Substitutions in a minibinder against 2,3-dihydroxy-2,3-dihydro-p-cumate dehydrogenase

An arginine near the C-terminus of the target, 2,3-dihydroxy-2,3-dihydro-p-cumate dehydrogenase, stood out at this site, forming both a salt bridge and backbone hydrogen bonds with a 65-residue minibinder. All structures here were computed, and every statement about binding is a prediction from a modelled interface rather than a measurement.

Target sequence: MNTSPMNKPVAIVTGGAQGIGLGLTRALLGAGYAVAMFDLNGEAMDRLVAEAGAQADSLMGVKVDVTAAEQVSAAVAQVAERWKTPDLLVNNAGLTRDKRLVNMSEADWDLVLDVNLKSQFLCAKAVVPGMVEQGFGRIVNISSRAWLGGFGQANYSAAKGGVISLTRTLAIELARHGITANAIAPGAIDTPILAPLSEEQRAKIMATIPVGRIGKPEDIAHAVLMFADPKASYITGQTLYVCGGRSLSSPSA

Starting binder: GLTPEERKAHVNAIVDYMIEFMDLQIIAEPDDGEPFESLEDYANSFDEDDLVAFAEYAERKLAAR

The predicted pose of the binder on its target:
Amino acid sequence: MNTSPMNKPVAIVTGGAQGIGLGLTRALLGAGYAVAMFDLNGEAMDRLVAEAGAQADSLMGVKVDVTAAEQVSAAVAQVAERWKTPDLLVNNAGLTRDKRLVNMSEADWDLVLDVNLKSQFLCAKAVVPGMVEQGFGRIVNISSRAWLGGFGQANYSAAKGGVISLTRTLAIELARHGITANAIAPGAIDTPILAPLSEEQRAKIMATIPVGRIGKPEDIAHAVLMFADPKASYITGQTLYVCGGRSLSSPSA
Amino acid sequence: GLTPEERKAHVNAIVDYMIEFMDLQIIAEPDDGEPFESLEDYANSFDEDDLVAFAEYAERKLAAR
């Protein structure tokens, strides 16, 4: 009935121009959201908007360093000015700098914590006042099974564990305002880094996954859309593994 | 150092470990800002002593499965 971007639910996806984030951006557009991508890659975002066709009025890119509080605040204000207060925040931006603990520099430690953990705090801090005012919000934080530990991942594991704890506090504090906060720990998802894998290598991944296939960004998007649904008001503070059952079959160190 | 053959064997062990045990959600970008094009390129980006230590861990983990 209403096709105007101002009548659509509004989502922010950090790291929304590539990988899982791009799949989330596309799935949210397909579900009727207006989507703001927060990403460093301005050229990729410009191309995505130019290629969006009929959905171009419902897609915007904001070049923003999500570790910079002033840039995050300005980016959220830009979304609110263009459309309205965001209804959904998907904190997906992340990176890795894997090294053994003894070789891990403080710079790599700080970078991984800033991008993977601090950015989620900054983006949540920026959107929550508007969500409180409108009495509705959904925050979905992308964690990882690496929060359980991984060789060479002291920084990444600490950050992704912090995401789970942060999510629980956001859930407690914000519940009275009609806001839920949940985390997703993805499994093996077919993104461009996997494209060069041989059929034999793909079969090895698939053999570790009970449902018998490598996941797609759409599999993560289904969980995001479930958490984002206004009817999902009783689900908060949870961490959901979206992994095809791999969490049950892959041995830990 | 490693001979080219030794490096290749270590890289292969690390890639096999990543395939079996990691979710491969995010891979670090090289200094030039472009994403790694393959798991082999990513494993090759490790300095030599981390490459060896990762490969040894990977081999033990794969053997124990």
């Amino acid at each position: 009935m209403n096709t105007s971007p101002m009548n659509k639910p509004v989502a922010i996806v950090t790291g929304g121009a590539q990988g899982i984030g791009l799949g989330l951006t596309r799935a949210l557009l397909g579900a009727g959201y207006a989507v703001a991508m927060f990403d460093l890659n301005g050229e990729a975002m410009d191309r995505l908007v130019a290629e969006a066709g009929a959905q171009a009025d419902s897609l915007m890119g904001v070049k923003v360093d999500v570790t910079a509080a002033e840039q995050v605040s300005a980016a959220v204000a830009q979304v609110a000015e263009r459309w309205k207060t965001p209804d959904l925040l998907v904190n997906n931006a992340g990176l890795t700098r894997d090294k053994r603990l003894v070789n891990m520099s403080e710079a790599d430690w700080d970078l991984v914590l800033d991008v993977n953990l601090k950015s989620q705090f900054l983006c949540a801090k920026a959107v929550v006042p508007g969500m409180v005012e409108q009495g509705f919000g959904r925050i979905v934080n992308i964690s990882s099974r690496a929060w359980l530990g991984g060789f060479g991942q002291a920084n990444y594991s600490a950050a992704k564990g912090g995401v789970i704890s942060l999510t629980r506090t956001l859930a407690i504090e914000l519940a009275r305002h009609g806001i839920t906060a949940n985390a997703i720990a993805p499994g093996a998802i077919d993104t461009p880094i996997l494209a060069p894998l041989s059929e034999e290598q793909r079969a090895k991944i698939m053999a570790t996954i009970p449902v018998g296939r490598i996941g797609k960004p759409e599999d993560i998007a289904h969980a995001v859309l479930m958490f984002a649904d206004p009817k999902a008001s009783y689900i908060t503070g949870q961490t959901l593994y979206v992994c095809g059952g791999r969490s049950l079959s892959s041995p830990s160190a | 150092g490693l001979t080219p053959e030794e490096r290749k064997a270590h890289v292969n062990a690390i890639v096999d470990y990543m395939i079996e045990f990691m979710d491969l959600q995010i891979i670090a970008e090289p200094d030039d800002g472009e994403p790694f094009e393959s798991l082999e390129d990513y494993a090759n980006s490790f300095d030599e002593d981390d490459l060896v230590a990762f490969a040894e861990y990977a081999e033990r983990k794969l053997a124990a499965r």

That arginine, target R246, held the backbone of binder I19, E20 and M22, and joined target R145 in pairing with binder D23. The binder's long loop ran across the site, and its third helix met target R100, N103 and F151. Each mutant was compared with the parent sequence, meaning the best design up to that point.

1. P30N left the predicted likelihood of binding unchanged. The proline, in the binder's long loop, had no steady contact, and the asparagine only brushed target R97. Nearby contacts appeared, including a hydrogen bond from the backbone of binder E29 to R97, but they brought no clear advantage and the parent sequence was kept.

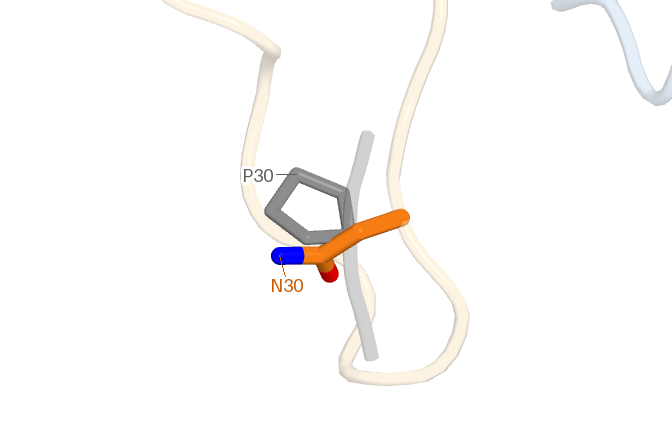
The binder's P30N substitution, with the old side chain gray and the new one orange; target residues, blue in close-ups, are too distant to appear here. Dashes in these pictures mark polar contacts in a single prediction; only those that persist from model to model count as bonds in the text.

2. E37R was about as likely to bind as the parent sequence, by the model. The loop glutamate had grazed target I193 and P196, and the arginine grazed only P196. Neither side chain had a charged partner on the target, which may explain why reversing the charge mattered so little. It was not carried forward.

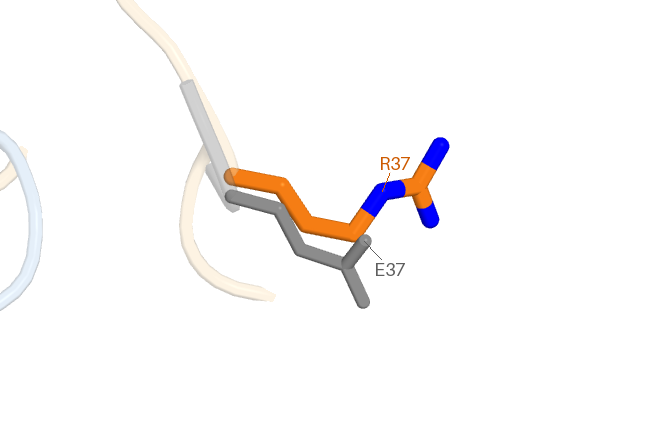
The binder's E37R substitution, with no target residue near enough to be drawn.

3. F46Y with K61R made no real difference to predicted binding. Binder Y46 rested against target D98, which the phenylalanine had scarcely reached, while lysine and arginine at position 61 each skimmed target A253. Both substitutions preserved the character of the side chain, and neither was retained.

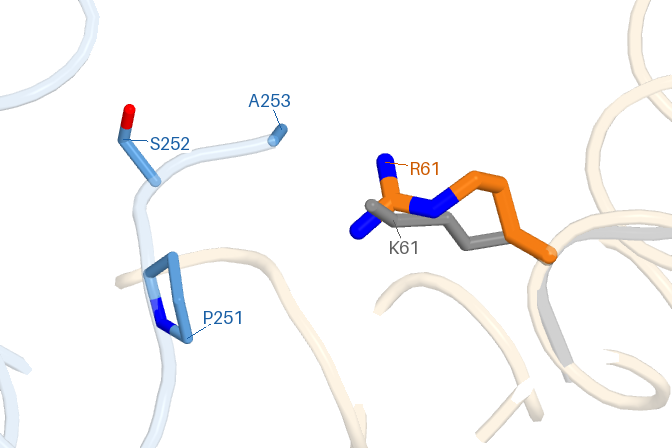
Binder K61R beside target P251, S252 and A253.

4. I19L, D23R and F54L together made the binder far less likely to bind, by the model, and were discarded. In the parent sequence, I19 lay against target Q201, K204 and I205, D23 paired with target R145 and R246, and F54 met target F151. The mutant could not be placed reliably. An arginine facing two target arginines was a plausible cause, although the two leucines may have contributed.

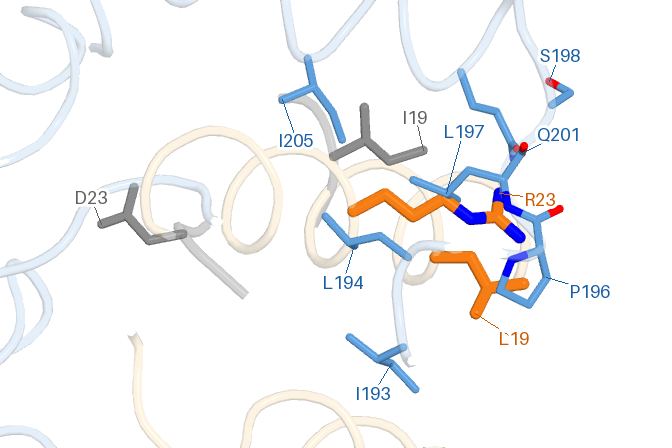
Binder D23R and I19L laid onto the parent's pose, with target residues including I193, L194, L197, Q201 and I205.

5. The mutant carrying L24R, Q25R and F46V was less likely to bind, by the model. Binder position 24 traded hydrophobic contact with target L194 for a salt bridge to target D98, and V46 lost a faint contact with D98. Binder R25 gave up the glutamine's hydrogen bond to the backbone of target S143, found another at target N92, and came close to target K160. Repulsion from that lysine may have outweighed the new bonds. The parent sequence stayed.

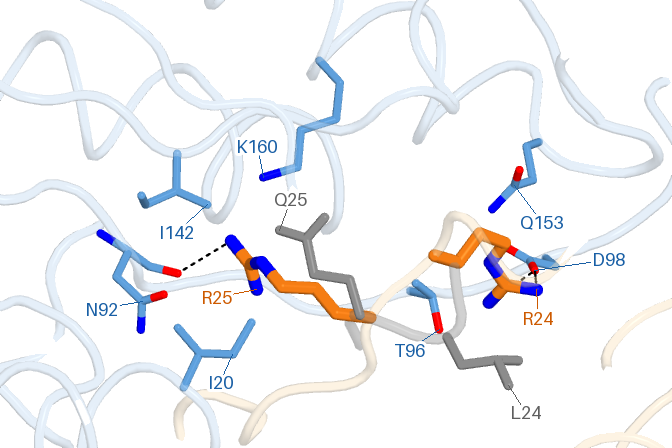
Binder Q25R and L24R among target I20, N92, D98, I142, Q153 and K160.

6. With S38F and Y57M, the model rated binding far less likely. Binder S38 had sat against target P196, and binder Y57 against target F151, but no dependable arrangement emerged for the mutant. A bulky ring may have crowded the proline, or methionine may have been a poor replacement for an aromatic partner of F151. The two effects could not be separated, and both substitutions were dropped.

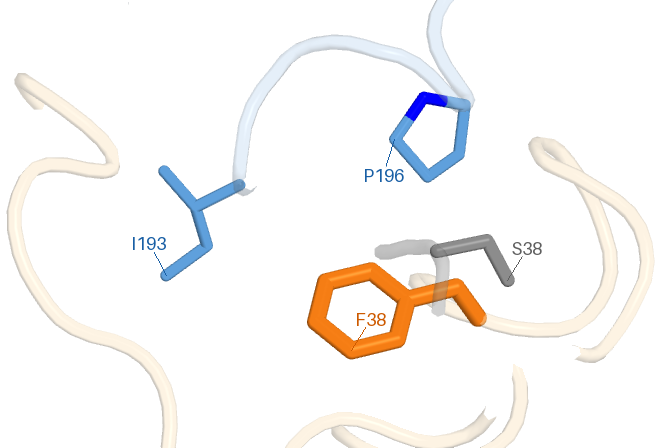
Binder S38F near target I193 and P196.

7. F21L and E40D left the modelled prospect of binding about level. Both binder positions were peripheral: L21 still brushed target R246 and P251, and D40 lost a slight contact with target Q201. Elsewhere, new packing against target I193, D98 and K99 may have offset lost polar bonds to target R246 and S143. The parent sequence was unchanged.

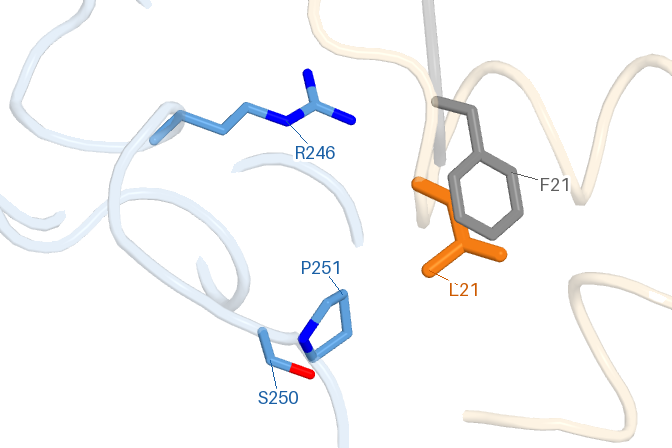
Binder F21L with target R246, S250 and P251.

8. I26D with A28S was far more likely to bind, by the model, and became the parent sequence. Binder I26 had hardly reached target T96. The aspartate settled against target G94, L95 and Y156, hydrogen-bonded to Y156 and formed a salt bridge with target K160, while its backbone bonded to that of T96. Binder S28 exchanged the alanine's packing on T96 for a hydrogen bond to target R97. A carboxylate suits a pocket offering a lysine amine and a tyrosine hydroxyl, although this mutant did not separate the two substitutions.

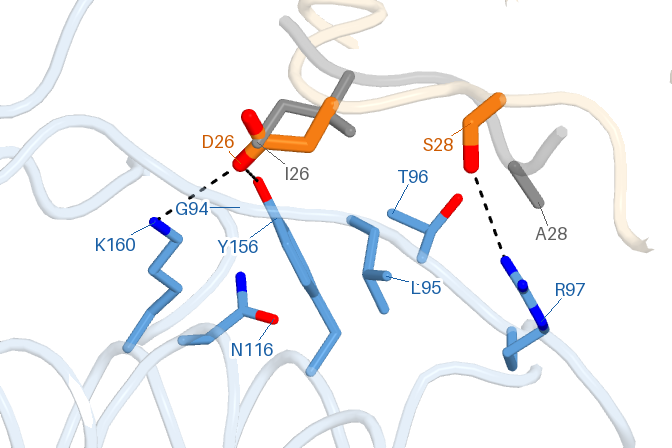
Binder I26D and A28S with target G94, L95, T96, R97, Y156 and K160.

9. Y42K and A53D made predicted binding far less likely and were set aside. Binder Y42 had hydrogen-bonded to target D98, whereas the lysine bonded to target T96. Binder D53 added a salt bridge to target R100, but binder D26 lost its packing against target G94 and L95. Removing the aromatic ring may have unsettled the long loop, at a cost that an extra charge pair could not repay.

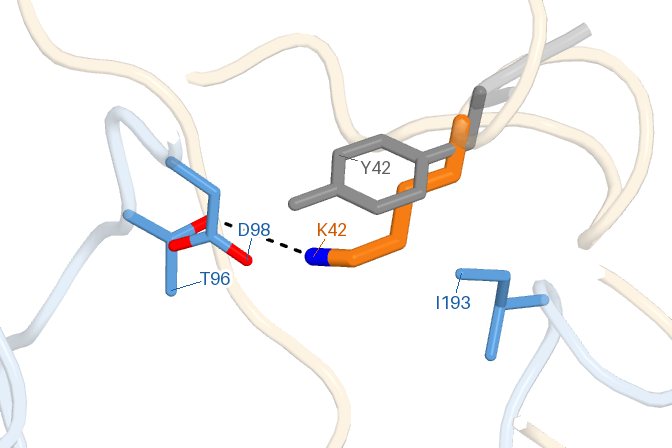
Binder Y42K with target T96, D98 and I193.

10. Combining I19L, D26I and D32E gave a mutant less likely to bind, by the model. Binder L19 kept the isoleucine's contacts, and position 32 had no steady contact in either form. Binder I26 still lay against target G94, L95 and Y156 but lacked the hydrogen bonds and the salt bridge to target K160. This suggested that filling the pocket was no substitute for satisfying its polar groups, though the other substitutions could not be excluded. The parent sequence stood.

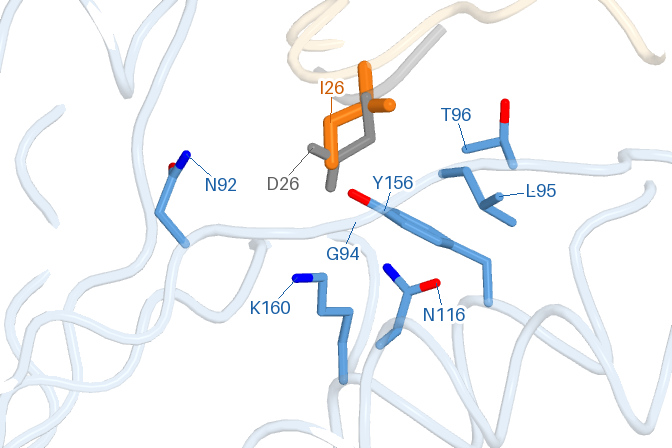
Binder D26I among target G94, L95, T96, Y156 and K160.

11. K61V neither raised nor lowered the predicted chance of binding appreciably. In this parent sequence, K61 donated a hydrogen bond to the backbone of target A253, and valine made no lasting contact. A bond to the very end of the target chain was apparently worth little. The lysine was retained.

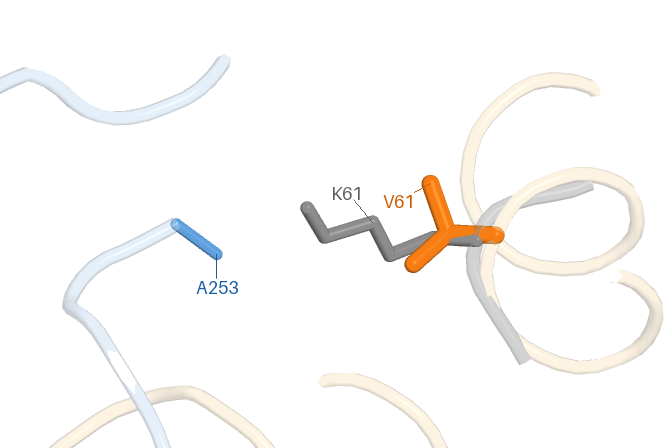
Binder K61V next to target A253.

12. For A53E, the model found binding about equally likely. Alanine and glutamate on the binder's third helix both leaned on target R100, and the glutamate formed no salt bridge with it. Placing opposite charges side by side did not ensure that they paired, and the alanine stayed.

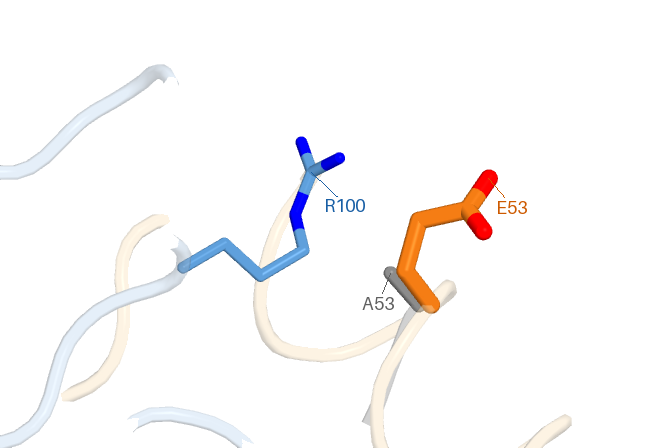
Binder A53E beside target R100.

13. D47Y was neutral for predicted binding and was not adopted. The binder's aspartate had formed a salt bridge with target K99, while the tyrosine lay against K99 and target N103. The bond from binder K61 to target A253 also disappeared. A ring can cover the aliphatic part of a lysine, so packing may have roughly replaced the charge pair.

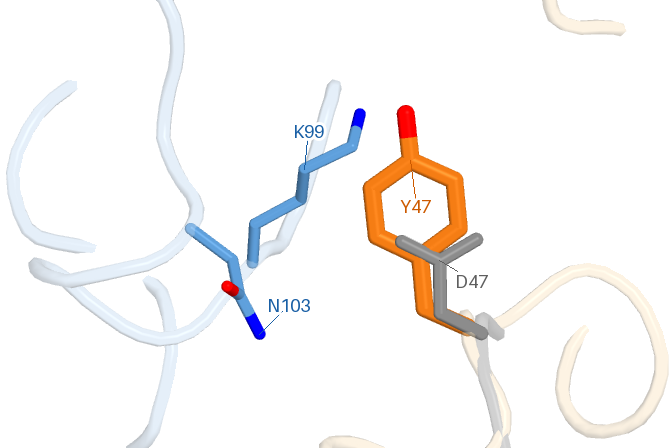
Binder D47Y with target K99 and N103.

14. Q25L left the binder about as likely to bind, by the model. Leucine lost the glutamine's hydrogen bond to the backbone of target S143, kept contact with target P186 and added contact with target S144. That bond therefore seemed dispensable when an uncharged side chain of similar size took up the space. The parent sequence kept Q25.

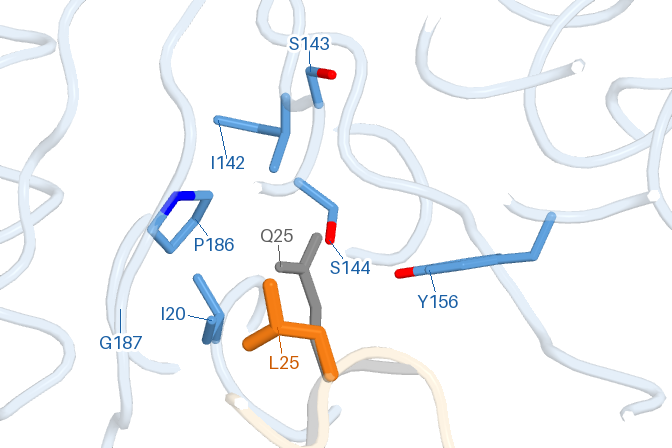
Binder Q25L among target residues including S143, S144 and P186.

15. P30N, made this time in the parent sequence carrying D26 and S28, was more likely to bind, by the model, and was carried forward. Proline and asparagine both bonded to target R97 through the binder backbone. The only new feature, binder D31 approaching the like-charged target D108, should have been unfavorable, so the contacts did not explain the gain. The same substitution had been neutral in the first mutant, suggesting that its value depended on the surrounding loop.

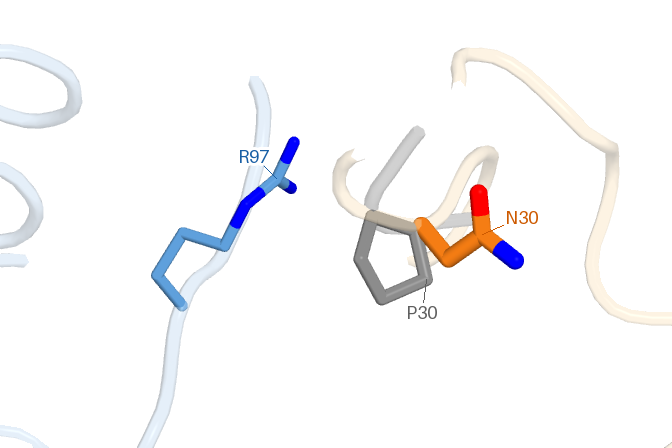
Binder P30N beside target R97.

16. S28T had no clear effect on the modelled likelihood of binding. By now binder S28 had no steady contact with the target, and threonine merely grazed target G94 and L95. The backbone of binder D26 gained another hydrogen bond to target T96, but the parent sequence was not displaced.

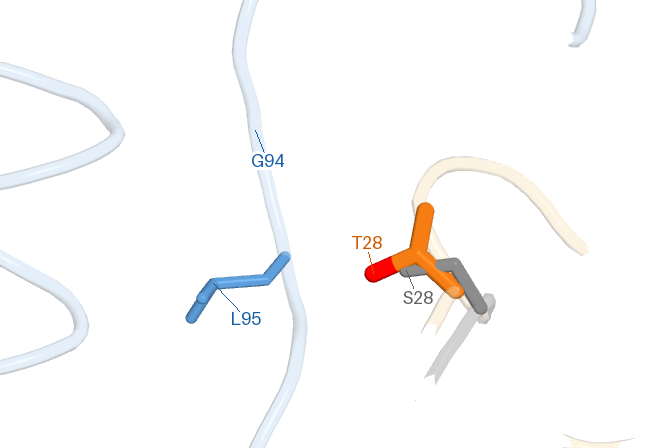
Binder S28T near target G94 and L95.

17. M18A, S28T and D47N together were more likely to bind, by the model, and all entered the parent sequence. Binder positions 18 and 28 had no steady contact before or after, and position 47 shifted a faint contact from target K99 to N103. Elsewhere, binder D26 and I27 gained contacts with target T96, and binder E29 with target R97. Packing against target I193 and L194 was lost, as was a salt bridge from binder D31 to R97. The benefit may have come indirectly from a resettled loop; S28T alone had been neutral, and no single substitution could be credited.

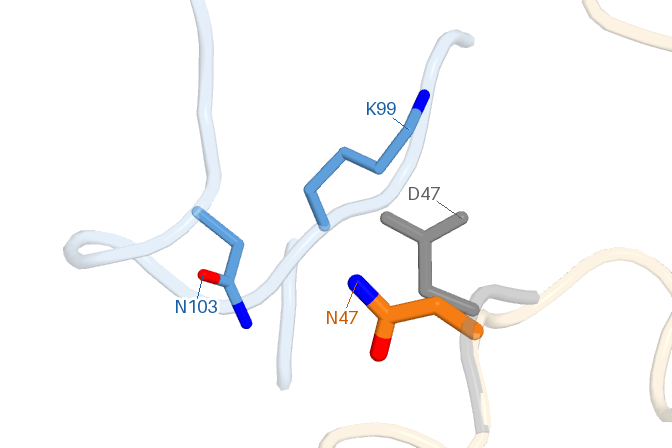
Binder D47N with target K99 and N103.

18. Q25H with E29Y lowered the predicted likelihood of binding and was not kept. Binder H25 lay against target I20 and P186 without the glutamine's bond to target S143. Binder Y29 hydrogen-bonded to target Q18 and, through its backbone, to target R97, but lost the glutamate's salt bridge and packing with R97. Since Q25L had shed the S143 bond harmlessly, the lost charge pair or a poorly fitting histidine ring seemed the likelier cause.

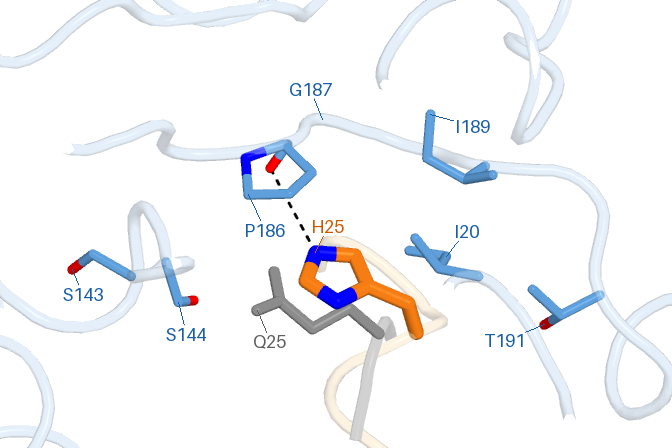
Binder Q25H among target residues including I20, S143 and P186.

The best design overall was mutant 17, which differed from the start by M18A, I26D, A28T, P30N and D47N. By the model it was far more likely to bind than the starting binder, and its interface was predicted with confidence.

Final binder: GLTPEERKAHVNAIVDYAIEFMDLQDITENDDGEPFESLEDYANSFNEDDLVAFAEYAERKLAAR

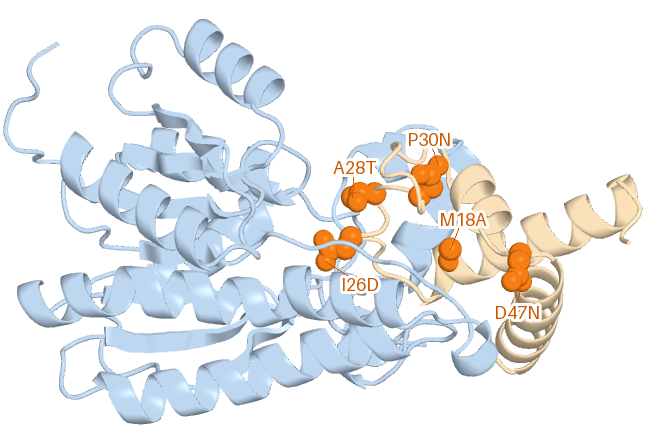
The whole final complex, with the target pale blue, the binder pale orange and the side chains that differ from the start as orange spheres.

The predictions favored an acidic binder loop matched to the target's basic residues: D23 with target R145 and R246, D26 with target K160 and Y156, and E29 with target R97. Binder position 25 accepted uncharged glutamine or leucine, and asparagine was preferred to proline at position 30 once D26 and S28 were present. Around the loop, the favored design placed hydrophobic I19 against target I205 and L39 against target I193 and L197. It also set Y42 at target D98, acidic D49 and D50 at target R100 and N103, and aromatic F54 and Y57 at target F151. Binder positions 37, 47 and 61 tolerated quite different side chains.

The predictions disfavored mutants that put arginine at binder positions 23 to 25, removed the carboxylate at 26 or 29, added bulk at 38, or gave up the aromatic rings at 42, 54 or 57. Each of those changes came with others, so they marked risks to avoid rather than isolated causes.